Client: The target is a phage protein of the HK97 gp10 family.

Target sequence: MARDGIDLSELDEFTDRLIQSSKEAGKAQKKFLRDQGTRLRRKTAQRARAEVPKVRVERPRYVREAGQYHKSIKRGKLHAKNGALRIRVYSGDPIAHLIEDGWTPKARDGSRGAAQDGKGVFEKAFEAFAPDYEKDAEEMIDEMIRKI

Starting minibinder: MRARLFLALRLPDGITLWITYGRDGGPPRTEILFVRDPERFREALRRSRSPDEAVERLLREDL

Modelled complex:
């Protein structure tokens, strides 16, 4: 069950709540972020299988094996900087941004071809995963409150 | 960089922000950020026309 104002509510309601920090909360929080990053990577890979064909692509200067894009989807390490924790799911495939956002082919004479719509692999996976994250975050908060 | 905020969730000692970025030539990624001081995000919201812009401000501040 979502708590009043905790899920997608306005931040003003969130910031009126008691702020508390401890070493045990910090460790649980890091573990939570790592676990959620792993789950998000898994969901992103699932979306990639649904949206992007696993076919070999050959071009004069580029060869991408079947499934190469799909295998490129990774979870990064947890970073801590300036009082913030961050974890990301990303692709290192050279054309991942074209797959995500779309692109317009450019002819040798400078004219453009038909626009290619983006597949939104990362965006759609993120949207689909948000309810799971909200539920897991509520469970973590409940667990942390019990340990106060 | 262009960012989109999908979820903001208050936790016991901070606020979690779920962000994607892409377009404008950057590699695609999704990030889960935890900002220990929620006032940083609240202040960014006050200065911004949208939650997406607020996230862009935070990312430029080297979060």
């Amino acid at each position: 069950m979502a708590r009043d104002g905790i899920d997608l509510s306005e931040l003003d309601e969130f910031t009126d709540r008691l702020i508390q920090s401890s070493k045990e909360a910090g460790k649980a929080q890091k573990k939570f972020l790592r676990d959620q990053g792993t789950r998000l990577r898994r969901k992103t890979a699932q979306r990639a299988r649904a949206e992007v064909p696993k076919v070999r692509v050959e071009r004069p200067r580029y060869v991408r094996e079947a499934g190469q894009y799909h295998k490129s989807i990774k979870r990064g390490k947890l970073h801590a900087k300036n009082g913030a924790l961050r974890i990301r799911v990303y692709s290192g495939d050279p054309i991942a941004h074209l797959i995500e956002d779309g692109w317009t082919p450019k002819a040798r004479d400078g004219s453009r071809g038909a626009a290619q719509d983006g597949k939104g692999v990362f965006e759609k996976a993120f949207e689909a995963f948000a309810p799971d994250y909200e539920k897991d975050a509520e469970e973590m908060i409940d667990e942390m409150i019990r340990k106060i | 960089m262009r960012a989109r905020l999908f979820l903001a969730l208050r936790l016991p000692d901070g606020i979690t922000l779920w962000i994607t970025y892409g377009r404008d030539g950057g590699p695609p990624r999704t990030e889960i950020l935890f900002v220990r001081d929620p006032e940083r995000f609240r202040e960014a919201l006050r200065r911004s026309r949208s939650p997406d812009e607020a996230v862009e401000r935070l990312l430029r501040e080297d979060l």

Consultant: The structures and binding effects are all computed rather than measured, so they may be mistaken.

Client: What does F34T do in the binder's third strand?

Consultant: It ranks lower than the start, which remains the running best. An aromatic ring gives way to a small polar side chain, but neither design is placed reliably enough for contacts to explain the loss.

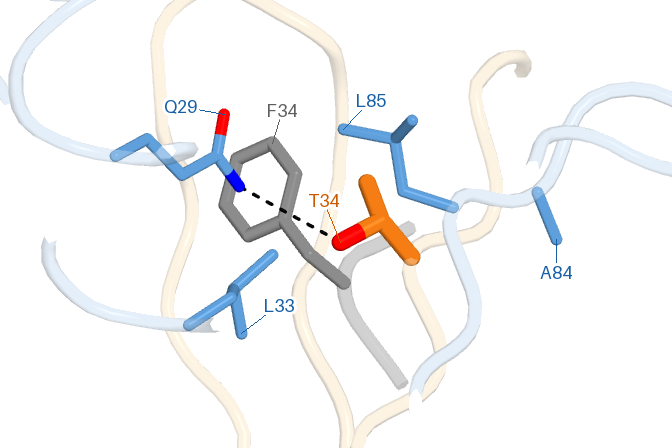
F34T near target Gln29, Leu33 and Leu85, with the old side chain gray, the new one orange and target residues blue. The close-ups each come from a single predicted structure, whose polar contacts are dashed; the text counts only contacts that most of the models share.

Client: And I32S/R40Q?

Consultant: That is a predicted loss. The third strand gives up a hydrophobic side chain and the first helix a positive charge. With the binding geometry uncertain, neither can be singled out.

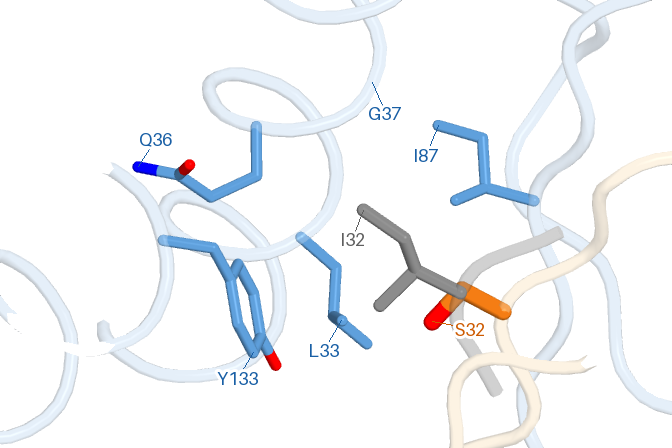
I32S beside target Gln36, Ile87 and Tyr133.

Client: What about T30P, also in the third strand?

Consultant: Predicted binding is weaker. Proline lacks the backbone NH used in strand pairing, which may matter, though there is no dependable pose to support that.

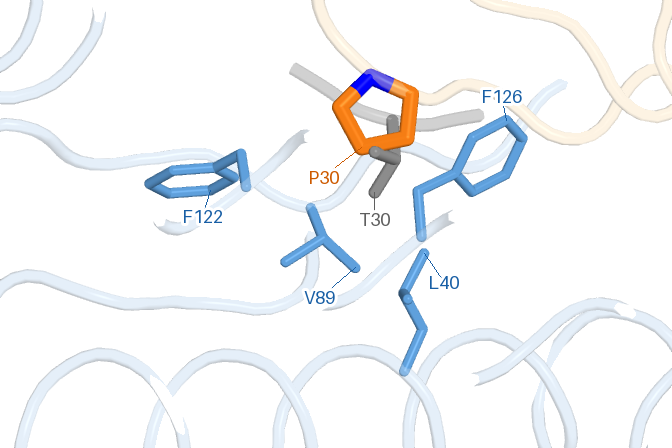
T30P with target Leu40, Val89, Phe122 and Phe126.

Client: How does G26Y fare?

Consultant: It ranks about level with the start and is not kept. Adding a ring to this loop leaves the binder's placement unresolved.

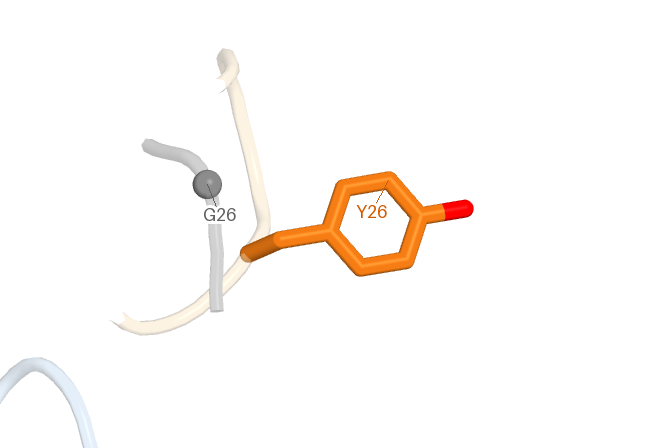
G26Y, with no target residue close enough to draw.

Client: What happens with T20Y/L63E?

Consultant: This variant ranks far higher and becomes the running best. The binder now has a defined pose. Its Tyr20, on the second strand, hydrogen-bonds to target Glu100 and lies against Phe122, Glu123 and Phe126, while its terminal Glu63 makes no lasting contact. Tyrosine's reach and aromatic ring make it the likelier cause, although the mutations come together.

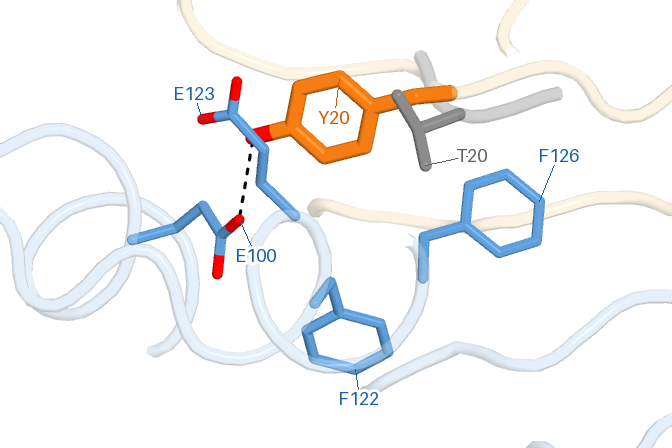
T20Y among target Glu100, Phe122, Glu123 and Phe126.

Client: And Y20F on that background?

Consultant: It ranks lower, so tyrosine stays. Without the hydroxyl, the hydrogen bond to target Glu100 disappears and the ring only grazes Phe126. That bond probably helps seat the ring against the target.

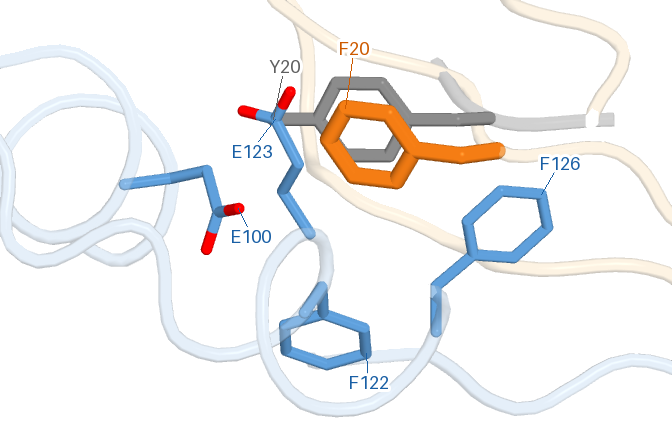
Y20F facing target Glu100, Phe122 and Phe126.

Client: What does W18L do on the same strand?

Consultant: Predicted binding is stronger, making this the running best. Leucine touches the same target residues as tryptophan: Phe126, Phe129, Ala130 and Tyr133. Binder Ile32 gains packing with target Ile87 and Phe129, and the backbone of binder Gly25 hydrogen-bonds to target Asp101. The smaller side chain may let the surrounding sheet settle closer.

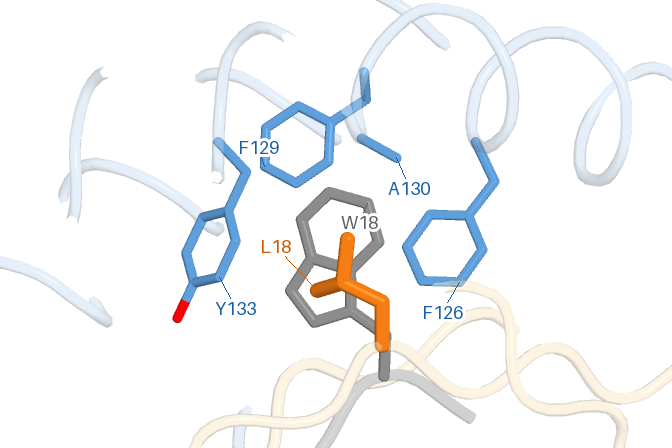
W18L against target Phe126, Phe129, Ala130 and Tyr133.

Client: How about D62E in the second helix?

Consultant: The ranking hardly moves, and the running best stands. Aspartate brushes target Lys81 and Asn82. Glutamate carries the same charge farther, to Ala84 and Arg86, but its contacts are also faint.

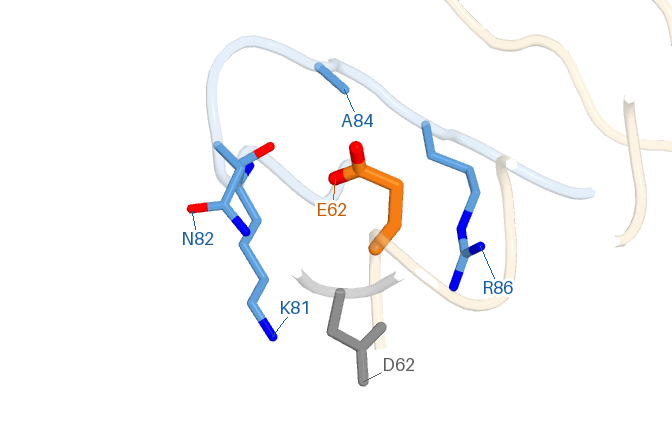
D62E near target Lys81, Asn82, Ala84 and Arg86, with the old binder laid onto the new pose.

Client: And L9M in the first strand?

Consultant: Predicted binding is about the same, so leucine stays. Methionine keeps the contact with target Glu134 and adds Ala137 and Glu138, but covering more of this acidic surface apparently offers little.

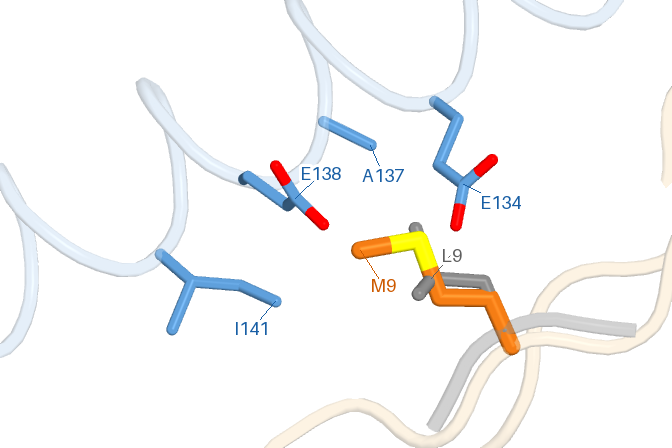
L9M alongside target Glu134, Ala137 and Glu138.

Client: What comes of R36L?

Consultant: It brings a predicted loss. This loop arginine hydrogen-bonds to target Gln29, whereas leucine rests against Lys23 and Ala25. The backbone bond to target Gly83 survives. The new packing seems not to repay the lost polar bond, though contacts also shift elsewhere.

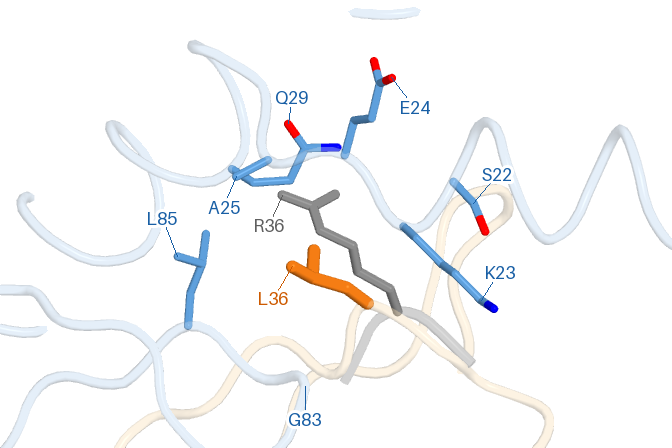
R36L with target Lys23, Ala25, Gln29 and Gly83.

Client: Where does L18V rank?

Consultant: Lower than the running best. Valine still meets target Phe126 and Tyr133 but loses Phe129 and Ala130, and binder Tyr20 loses its packing with target Phe126. Taken with W18L, this suggests a size preference: tryptophan is bulkier than needed, valine is too short, and leucine fits.

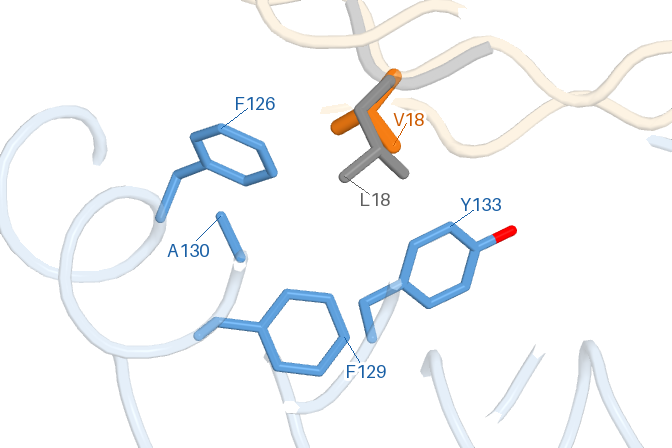
L18V beside target Phe126, Phe129, Ala130 and Tyr133.

Client: What about I32V?

Consultant: It is roughly a tie, and isoleucine is retained. Valine no longer reaches target Gln36 or Leu40, but keeps the backbone pairing with Ile87 and the packing with Ile87, Phe129 and Tyr133. Those shared contacts may be the ones that count.

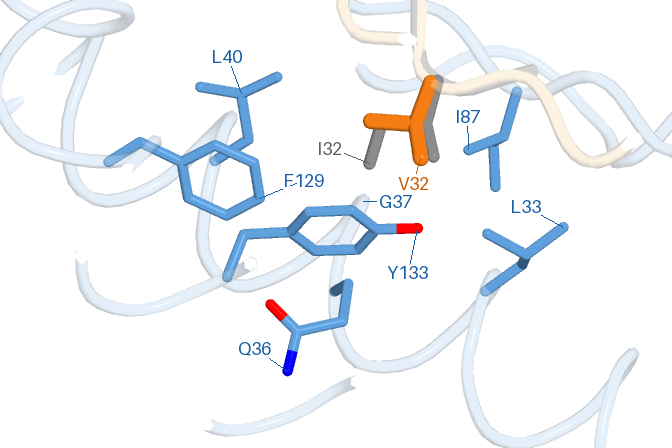
I32V among target Gln36, Leu40, Ile87, Phe129 and Tyr133.

Client: And D62L?

Consultant: That gives a predicted gain and a new running best. Where aspartate only skims the target, leucine packs against Ala84 and its backbone hydrogen-bonds to Asn82. Binder Glu31 also gains packing with target Arg86. Since glutamate makes no difference here, nonpolar character probably matters more than length.

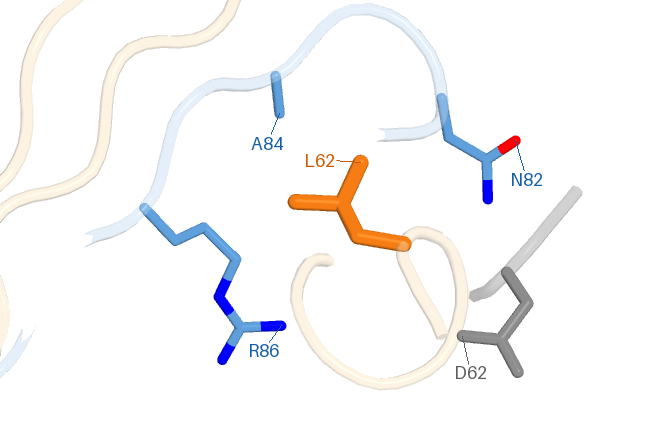
D62L near target Asn82, Ala84 and Arg86, with the old binder superimposed on the new pose.

Client: How does Y21D/V35N compare?

Consultant: Predicted binding is far weaker. Direct contacts explain little: binder Tyr21 only grazes target Arg86, aspartate there makes no steady contact, and either residue at position 35 just brushes target Gly83 and Ala84. Both mutations replace good strand formers with poor ones, so they may destabilize the binder's sheet. Their separate effects are unknown.

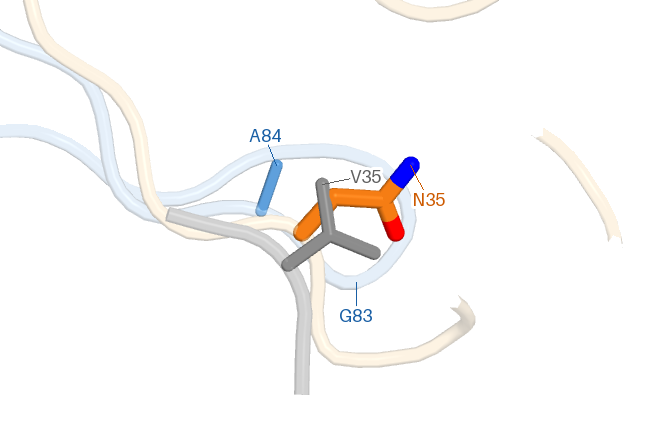
V35N next to target Gly83 and Ala84.

Client: What does the loop mutation P28D do?

Consultant: The rank is essentially unchanged, so proline stays. Packing against target Ala96, Glu100 and Phe122 is exchanged for a salt bridge to Arg88. Neighboring binder residues gain backbone bonds to target Val89 and Ser91, while binder Arg23 loses its links to target Asp101 and Glu123. The changes appear to cancel.

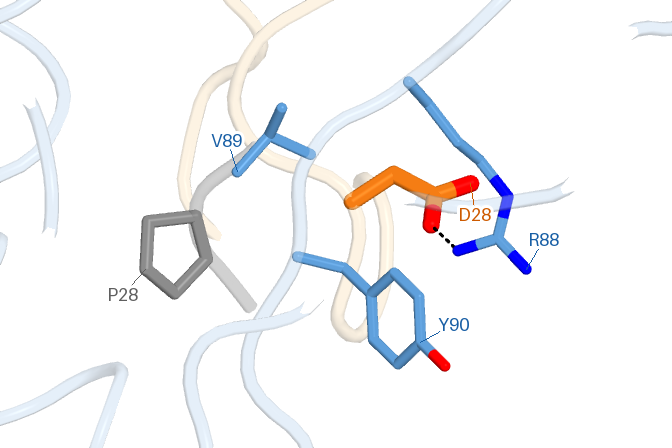
P28D by target Arg88, Val89 and Tyr90, with the old binder overlaid on the new pose.

Client: And R23P in that loop?

Consultant: It ranks alongside the running best and is not adopted. Arginine's hydrogen bonds to target Glu100 and Asp101 and its salt bridge to Glu123 give way to simple packing on Asp101. Those polar contacts may be worth little in competition with water, or a stiffer loop may compensate.

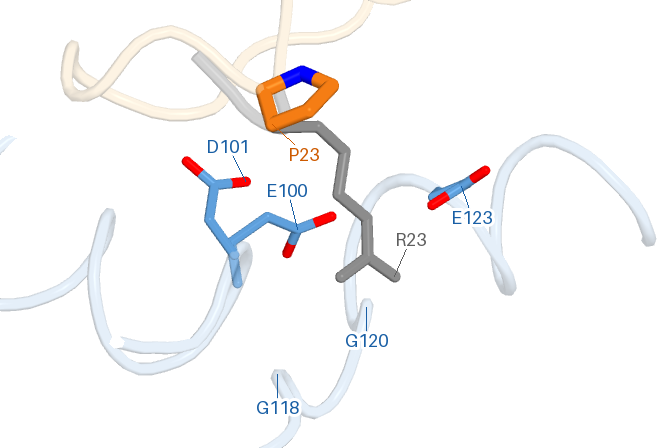
R23P with target Glu100, Asp101 and Glu123.

Client: What is the effect of L33Q?

Consultant: A large predicted loss. Both side chains lie against target Arg86, so that contact does not explain it. Elsewhere, binder Leu62 loses its bond to target Asn82, and binder Phe6 its packing with target Glu123. Leucine may support the third strand within the binder's fold in a way that polar glutamine cannot.

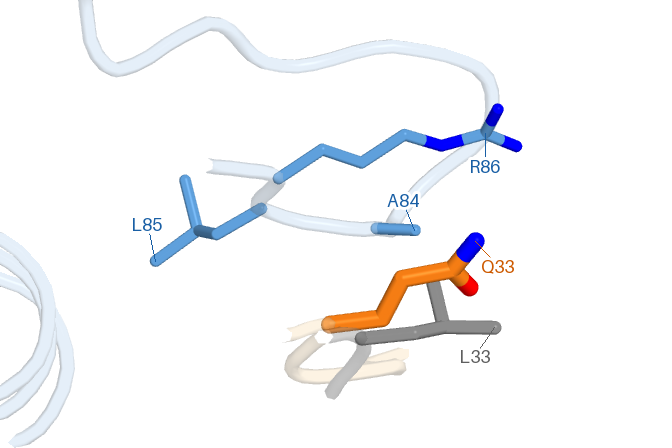
L33Q beside target Ala84, Leu85 and Arg86.

Client: Which design ranks highest overall?

Consultant: The one carrying W18L/T20Y/D62L/L63E, which ranks far higher than the start and has a confidently predicted interface.

Its sequence: MRARLFLALRLPDGITLLIYYGRDGGPPRTEILFVRDPERFREALRRSRSPDEAVERLLRELE

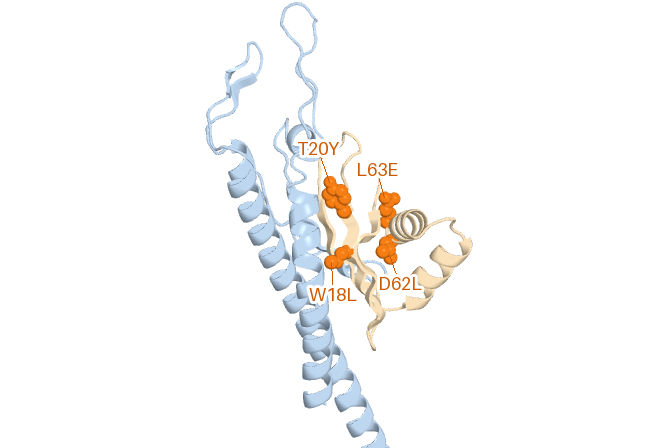
The whole final complex, with the target pale blue, the binder pale orange and side chains that differ from the start as orange spheres.

Client: What does this target want from a binder?

Consultant: The predictions favor a sheet that pairs with the target's strand and covers the neighboring helix. Binder Thr30, Ile32, Phe34 and Arg36 make backbone bonds to target Val89, Ile87, Leu85 and Gly83, respectively. Over the helix, binder position 20 favors tyrosine, with its ring on target Phe122 and Phe126 and its hydroxyl at Glu100. Position 18 favors a medium-sized hydrophobic side chain, leucine, and position 32 accepts isoleucine or valine. Toward the edge, the preferences are arginine at 36 for target Gln29 and leucine at 62 for target Ala84.

The predictions argue against removing the hydroxyl at binder position 20, using tryptophan or valine at 18, or putting proline at 30. They also disfavor polar replacements along the binder's hydrophobic stretch from 32 to 35, where every variant containing one ranks lower.